# A nanobody against a Microcoleus Uma2 family endonuclease

A phenylalanine stands out at this site on the target, a Uma2 family endonuclease from an unclassified Microcoleus. It sits on a strand between a lysine and an arginine, offering a binder an aromatic ring, backbone hydrogen bonds and positive charge within one short stretch.

Target sequence: MPYSANLKFRCVRPDSTVDFDRDVKVPNYARSGIQEVWLWDLEENCLEVYRQPTINGYTSIQKFERGQQISPLAFPDFVVSIDLILG

Starting nanobody: QVQLVESGGGSVQAGGSLRLSCAASGQTYRILAYGWFRQAPGKEREGVAALYSTIGYPYYADSVKGRFTVSLDNAKNTVYLQMNSLKPEDTALYYCAATTRGFSLNIPPGDFDYWGQGTQVTVSA

This is the structural model for those sequences.
Amino acid sequence: MPYSANLKFRCVRPDSTVDFDRDVKVPNYARSGIQEVWLWDLEENCLEVYRQPTINGYTSIQKFERGQQISPLAFPDFVVSIDLILG
Amino acid sequence: QVQLVESGGGSVQAGGSLRLSCAASGQTYRILAYGWFRQAPGKEREGVAALYSTIGYPYYADSVKGRFTVSLDNAKNTVYLQMNSLKPEDTALYYCAATTRGFSLNIPPGDFDYWGQGTQVTVSA
């Protein structure tokens, strides 16, 4: 319910339009109070995880790579292997 | 571009089962998640189930949880909705959808950028 509504998953492709831009979409999510954003960067092949939204952006930004695991804030018992996301 | 074609709809008595299929074609490697939606006459389209395949998470609306199962055959690029213990209130036009841009975990229709034409499911008392 509320926790599900607060996770956004986005994919950033090298040829993506401005609506996948780190400088536009992610700051807007922070201003809107979205608690967690997972951003799959296809160029760097990593997952960026944004948490702790403020009017000025997210204050927690972590990169995850192969061999690591993460759980969404909304589902702490659901463990996702980064390898699954990155393929 | 992605194309989606649903099949498997039909008429069944309450308590019965149906399996819907959705064959995806085109740039299917770009798909991040699949969704199943339904719309009954005079009602708004509602999310039924989703498969967030990039993170390995199936999601179900409360009204169908325990009765419906979503799955994906990657080799065929086909997503399925197994519908068991069907009720008359499940009667609707069922749509398959896919997103290549991103998703939220509560099946908002606005996250999905490709849609099928729909397949009718009718459940008689």

Numbering runs sequentially along each chain and follows no antibody scheme. Nothing here is measured in the lab: structures and outcomes are both computed.

In the starting complex, the binder's CDR3 runs along that strand, pairing its backbone with target Phe9 and Cys11. CDR2 lies against Phe9 and a hydrophobic surface that includes target Trp38, Phe75, Phe78, Val80 and Ile85, while CDR1 reaches target Trp40 and Arg13. Each variant is made from the best design so far, the incumbent, and compared with it. All mutations are in the binder.

## p.Gly102Leu

What is modeled here is p.Gly102Leu, and it appears to impair binding. Gly102 in CDR3 only grazes target Phe9 and Arg10, and with leucine there the binder cannot be placed reliably. Its neighbors on both sides pair with the target strand, so a bulky, branched side chain may crowd that pairing.

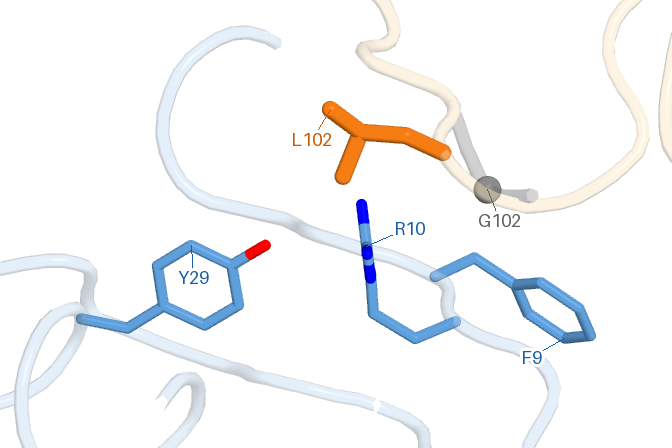
p.Gly102Leu is overlaid on the earlier pose, with the old residue in gray, the new one in orange and target Phe9, Arg10 and Tyr29 in blue. In every panel, a dashed line is a polar contact in that particular model; the text counts only contacts that most of the models share.

## p.Thr54Ile/p.Ile55Thr/p.Tyr57Thr/p.Thr100Pro

Looking at p.Thr54Ile/p.Ile55Thr/p.Tyr57Thr/p.Thr100Pro, the predicted binding verdict is strongly unfavorable. In the incumbent's CDR2, Thr54 skims the hydrophobic surface, Ile55 nestles against target Phe9, Trp38, Val80 and Ile85, and Tyr57 rests on target Phe75 and Phe78. Thr100 in CDR3 has a backbone hydrogen bond with target Arg13.

The variant has no dependable pose. The new threonines offer less nonpolar surface, and proline constrains the backbone, but the effects cannot be separated here.

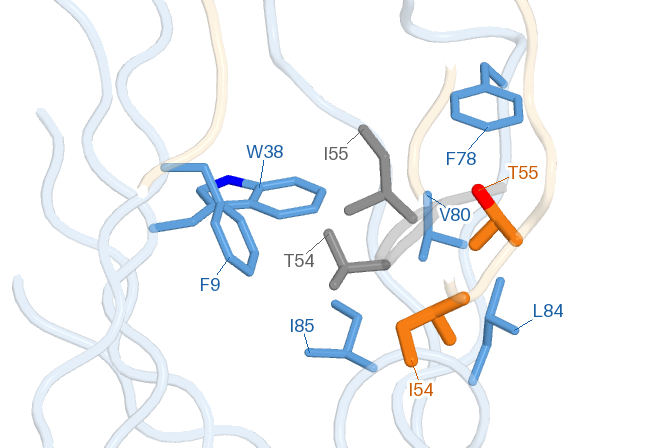
p.Ile55Thr and p.Thr54Ile are overlaid on the earlier pose beside target Phe9, Trp38, Val80 and Ile85.

## p.Arg30Leu/p.Leu32Asp/p.Ile55Leu/p.Leu105Thr

Introduced into the binder, p.Arg30Leu/p.Leu32Asp/p.Ile55Leu/p.Leu105Thr gives a predicted affinity that is severely compromised. In CDR1, Arg30 originally lies against target Arg13, and Leu32 against target Phe9, Cys11 and Trp40. Leu105 in CDR3 contacts target Leu7 and Phe75.

No convincing complex emerges. Burying aspartate among aromatic rings is plausibly costly, though reshaping binder Ile55 or losing the other side chains could matter as much.

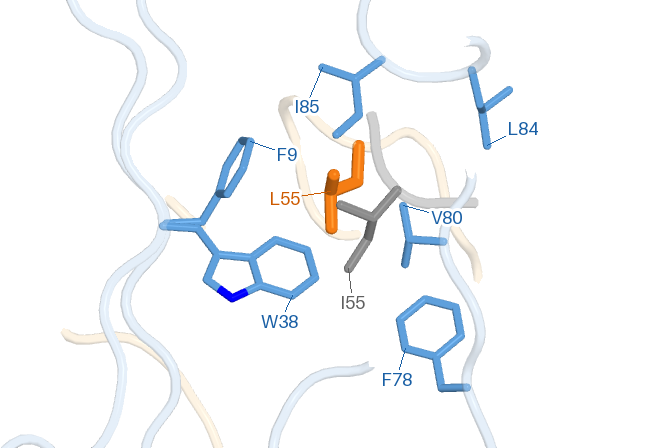
p.Ile55Leu is shown among target Phe9, Trp38, Phe78, Val80 and Ile85.

## p.Ile55Thr

Modeled on its own, p.Ile55Thr appears to impair binding greatly. The isoleucine's fit against target Phe9, Trp38, Val80 and Ile85 gives way to an uncertain placement of the whole binder. Threonine keeps the beta branch but is shorter and carries a hydroxyl, which probably finds little here to repay its loss of water.

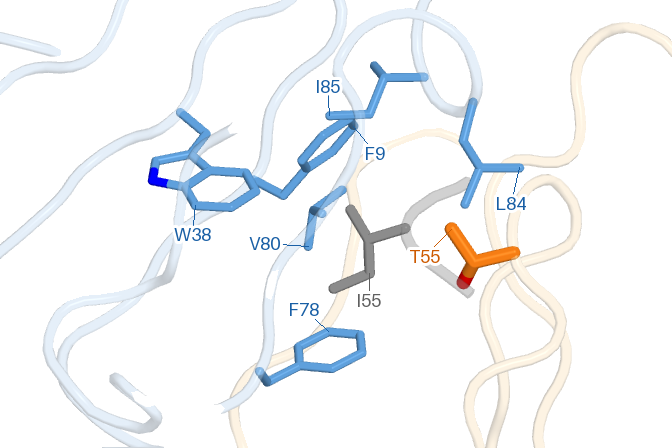
p.Ile55Thr is superimposed on the earlier pose near target Phe9, Trp38, Val80 and Ile85.

## p.Leu32Lys/p.Ile55Arg/p.Phe103Asp/p.Asn106Gln

For p.Leu32Lys/p.Ile55Arg/p.Phe103Asp/p.Asn106Gln, the computed verdict on binding is strongly unfavorable. Binder Leu32, Ile55 and Phe103 converge on target Phe9 from different loops, while Asn106 in CDR3 touches target Ala5. The variant yields no trustworthy pose. Surrounding an aromatic ring with charges is a likely reason, although no single mutation can take the blame.

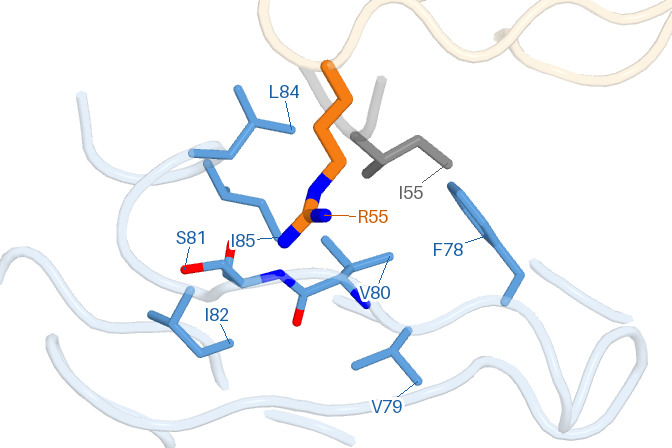
p.Ile55Arg is overlaid on the earlier pose beside target Phe78, Val80, Leu84 and Ile85.

## p.Ile55Val

With p.Ile55Val in the binder, the expected affinity is severely compromised. Valine is hydrophobic and beta-branched like isoleucine, and just one carbon smaller, yet the binder no longer docks convincingly. Polarity alone therefore seems insufficient to explain the threonine result. Both variants suggest that the space between target Phe9, Trp38, Val80 and Ile85 needs isoleucine's full reach.

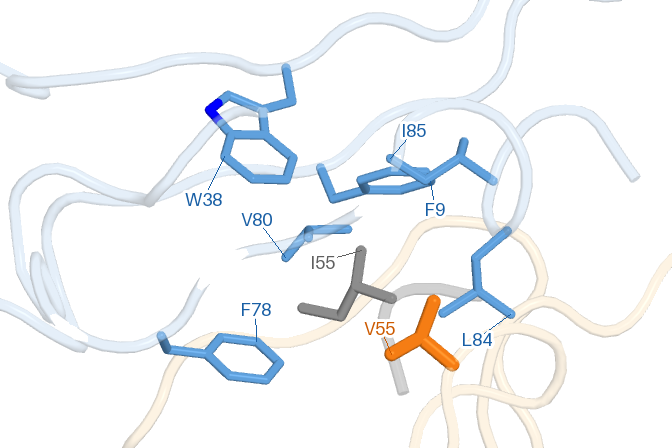
p.Ile55Val is superimposed on the earlier pose among target Phe9, Trp38, Val80 and Ile85.

## p.Arg30Phe

The mutation modeled in this case is p.Arg30Phe, and it appears to weaken binding. Binder Arg30 leans on target Arg13 and shares a backbone hydrogen bond with it, despite their like charges. Phenylalanine would remove the repulsion and could stack on the guanidinium group, but the pose becomes uncertain. The contacts do not explain this loss.

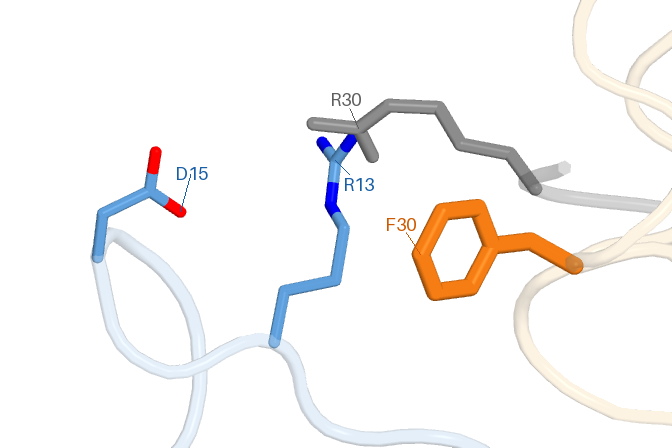
p.Arg30Phe is shown with target Arg13 and Asp15.

## p.Arg101Glu

Looking at p.Arg101Glu, the predicted binding verdict is favorable. This CDR3 position keeps its main-chain hydrogen bond to target Cys11, and binder Ile55 picks up contact with target Phe78. No salt bridge is evident in this model, but an acid plausibly suits the neighborhood of target Arg10 and Arg13 better than another arginine does. The variant becomes the incumbent.

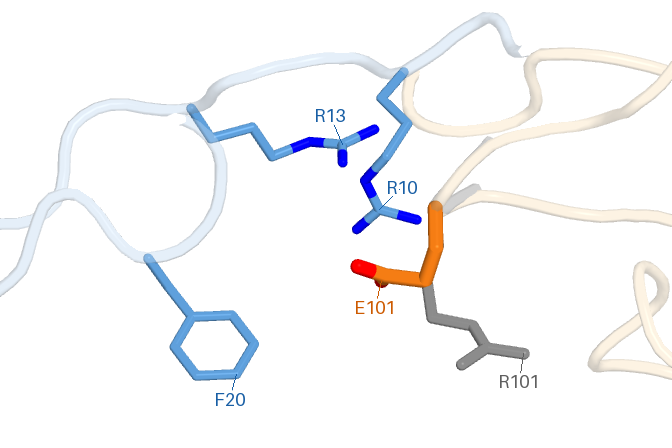
p.Arg101Glu is shown with target Arg10, Arg13 and Phe20.

## p.Gly102Ser

Introduced beside Glu101, p.Gly102Ser gives a predicted affinity that is improved. Where glycine hardly meets the target, serine hydrogen-bonds to target Lys8 and Arg10 and lies against the latter. Set beside the leucine result, this suggests room for a small polar group between the basic side chains. Ser102 is carried forward with Glu101.

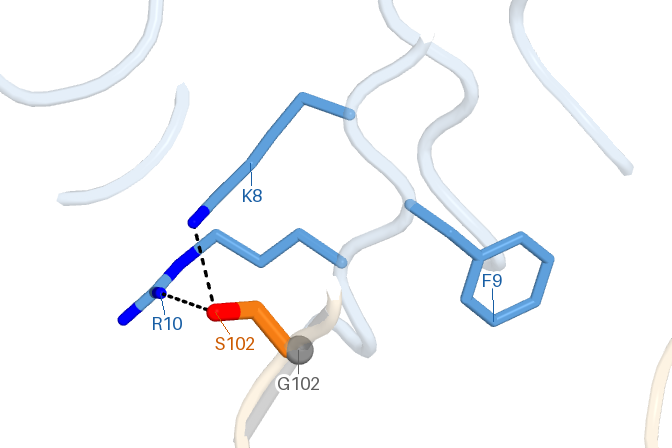
p.Gly102Ser is shown against target Lys8, Phe9 and Arg10.

## p.Arg30Lys/p.Thr54Ile/p.Tyr57Phe/p.Pro108Ser

Modeled together, p.Arg30Lys/p.Thr54Ile/p.Tyr57Phe/p.Pro108Ser appear to enhance binding. Ile54 extends threonine's contact with target Phe9 to target Trp40 and Ile85. Phe57 holds target Phe75 and Phe78 without the hydroxyl, and position 108 makes no lasting contact either way. Lys30 withdraws from target Arg13, which gains a hydrogen bond from binder Thr100, while binder Tyr29 settles against target Arg13 and Leu42.

Binder Leu32 loses target Cys11, Ile55 loses target Phe78, and Ser102 loses its bond to target Lys8. Fuller hydrophobic packing and less repulsion may outweigh these losses, but no mutation is isolated. The whole set passes into the new incumbent.

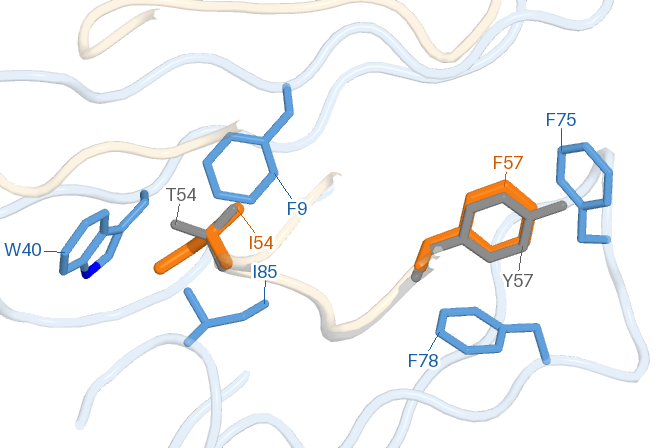
p.Thr54Ile and p.Tyr57Phe are shown with target Phe9, Trp40, Phe75, Phe78 and Ile85.

## p.Tyr29Ser/p.Lys30Trp/p.Ser102Thr/p.Phe103Met

For p.Tyr29Ser/p.Lys30Trp/p.Ser102Thr/p.Phe103Met, the computed binding verdict is strongly unfavorable. Ser29 gives up tyrosine's contacts with target Arg13 and Leu42, and Trp30 moves onto that arginine. Thr102 and Met103 retain their predecessors' interactions.

CDR2 is affected too: Ile54 loses target Ile85, and Ile55 exchanges target Phe9 and Trp38 for Phe78. In CDR3, Leu105 gains target Pro72. The binder may be sitting less snugly on the hydrophobic surface.

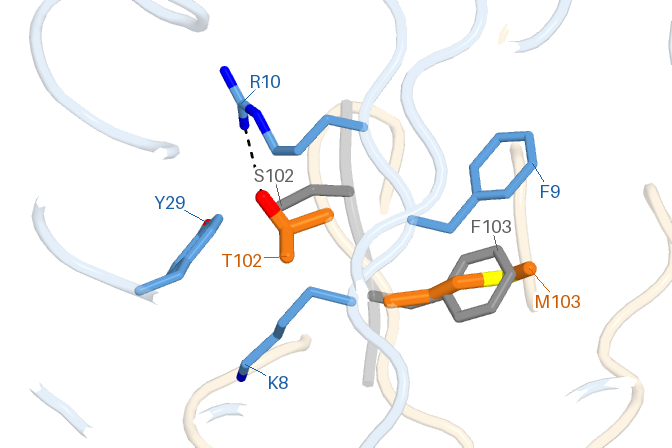
p.Ser102Thr and p.Phe103Met are shown with target Lys8, Phe9, Arg10 and Tyr29.

## p.Phe103Met

Introduced alone, p.Phe103Met gives a predicted affinity that is compromised. Methionine preserves both backbone pairing and packing with target Phe9. Elsewhere, binder Glu101 stops resting on target Arg10, and Ile55 gains target Phe78. A rigid ring may complement Phe9 better than a flexible chain does. The loss is smaller than in the preceding variant, so the other mutations probably contribute there.

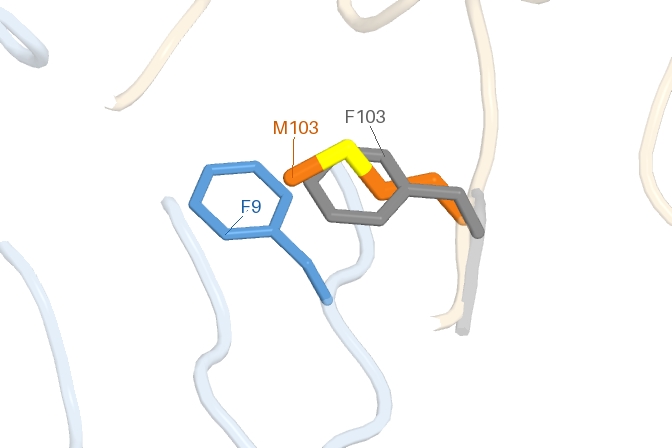
p.Phe103Met is shown beside target Phe9.

## p.Tyr29Asn/p.Glu101Gln/p.Phe103Tyr/p.Ser104Thr

What is modeled here is p.Tyr29Asn/p.Glu101Gln/p.Phe103Tyr/p.Ser104Thr, and it appears to impair binding greatly. In the incumbent, Glu101 now forms a salt bridge with target Arg10, whereas neutral glutamine keeps only the backbone bond to target Cys11. Asn29 loses target Arg13 and Leu42. Tyr103 still engages target Phe9, and Thr104 keeps the bond to target Lys8 while also touching Asn6.

Binder Lys30 moves onto target Arg13 as Thr100 loses a hydrogen bond to it. Leu32 regains target Cys11, but Ile54 leaves target Phe9. The missing salt bridge and tyrosine packing are plausible causes, though their shares are unknown.

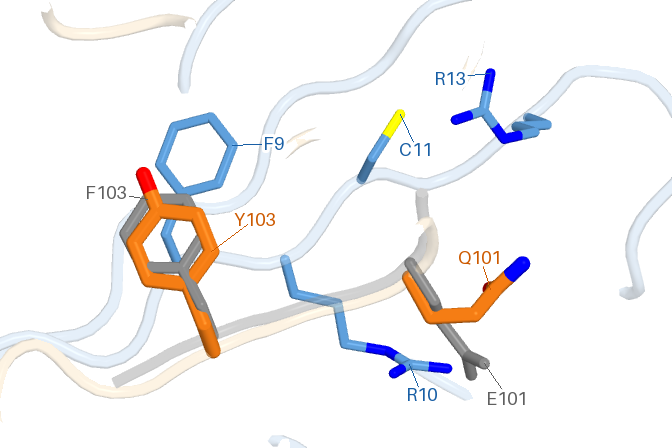
p.Glu101Gln and p.Phe103Tyr are shown with target Phe9, Arg10, Cys11 and Arg13.

## p.Ser104Asp

Looking at p.Ser104Asp, the predicted binding verdict is about neutral. At this CDR3 position, serine's hydrogen bond to target Lys8 becomes a salt bridge with added packing. The cost of partly desolvating the charges may cancel their attraction. The incumbent keeps Ser104.

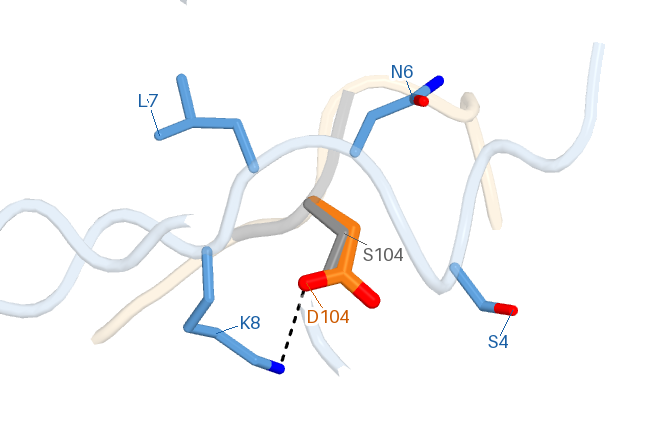
p.Ser104Asp is shown with target Ser4, Asn6, Leu7 and Lys8.

## p.Leu32Thr/p.Ile55Leu/p.Phe57Leu/p.Phe103Gly

Introduced into the binder, p.Leu32Thr/p.Ile55Leu/p.Phe57Leu/p.Phe103Gly gives an expected affinity that is severely compromised. The original side chains collectively cover target Phe9, Trp38, Trp40, Phe75 and Phe78, and the variant has no reliable pose. Lost hydrophobic bulk is a reasonable explanation. Leucine at position 55 again comes with other mutations, so its own effect remains unresolved.

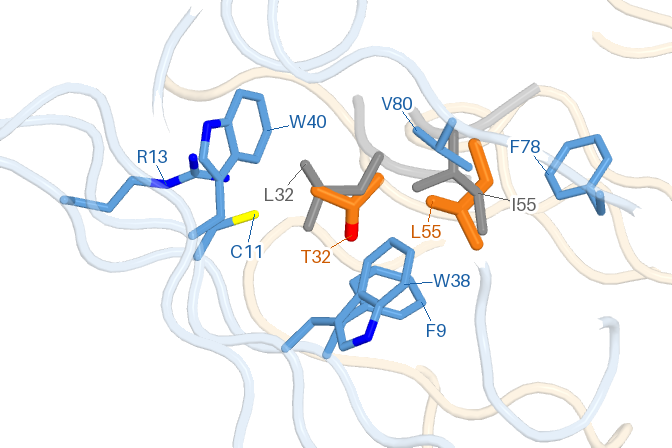
p.Ile55Leu and p.Leu32Thr are shown with target Phe9, Cys11, Trp38, Trp40 and Val80.

## p.Tyr29Asn

Modeled by itself, p.Tyr29Asn appears to impair binding. The CDR1 tyrosine lies against target Arg13 and Leu42, whereas the smaller asparagine makes no persistent contact. Binder Lys30 ends up near the like charge of target Arg13, Thr100 loses a hydrogen bond to that arginine, and Glu101 loses its packing and salt bridge with target Arg10. The ring may therefore help to organize the neighboring polar contacts.

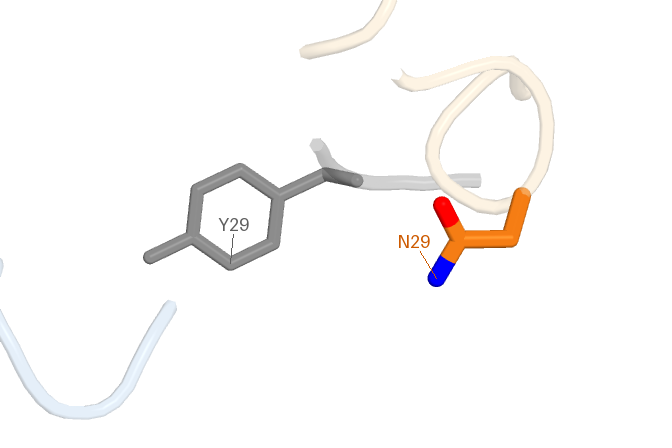
p.Tyr29Asn is shown with the earlier binder overlaid on the new pose and no target residue close enough to draw.

## The resulting design and what the target wants

The best design carries p.Arg30Lys/p.Thr54Ile/p.Tyr57Phe/p.Arg101Glu/p.Gly102Ser/p.Pro108Ser. It is predicted to bind far better than the starting nanobody, and its interface is modeled with confidence.

Final sequence: QVQLVESGGGSVQAGGSLRLSCAASGQTYKILAYGWFRQAPGKEREGVAALYSIIGFPYYADSVKGRFTVSLDNAKNTVYLQMNSLKPEDTALYYCAATTESFSLNISPGDFDYWGQGTQVTVSA

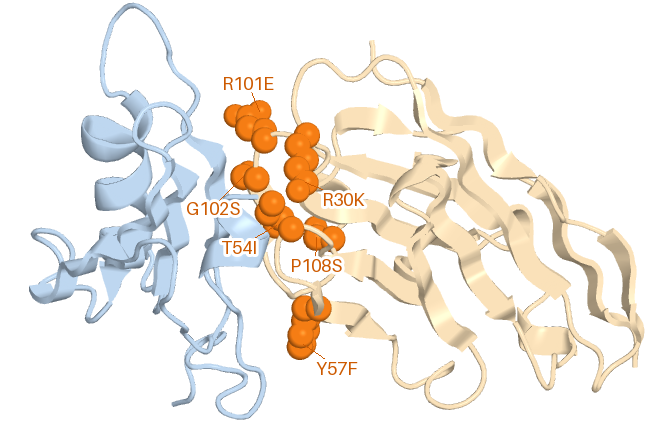
The whole final complex is shown with the target in pale blue, the binder in pale orange and the side chains that differ from the start as orange spheres.

The predictions favor a hydrophobic enclosure around target Phe9, built from binder Leu32, Ile54, Ile55 and Phe103, with Phe57 and Leu105 covering the surface around target Phe75. Of the positions changed singly, 55 is the most sensitive and prefers isoleucine, while 103 prefers phenylalanine to methionine. Support for the others comes from contacts and combined mutations.

Along the basic strand, the models favor intact CDR3 backbone pairing, glutamate at binder position 101 and a small hydrogen-bonding serine at 102, with either serine or aspartate at 104. Near target Arg13 and Leu42, they favor keeping binder Tyr29. They argue against a shorter side chain at 55, leucine's bulk at 102, arginine at 101, phenylalanine at 30 and a small polar residue at 29, and, less directly, against charges in the enclosure around target Phe9.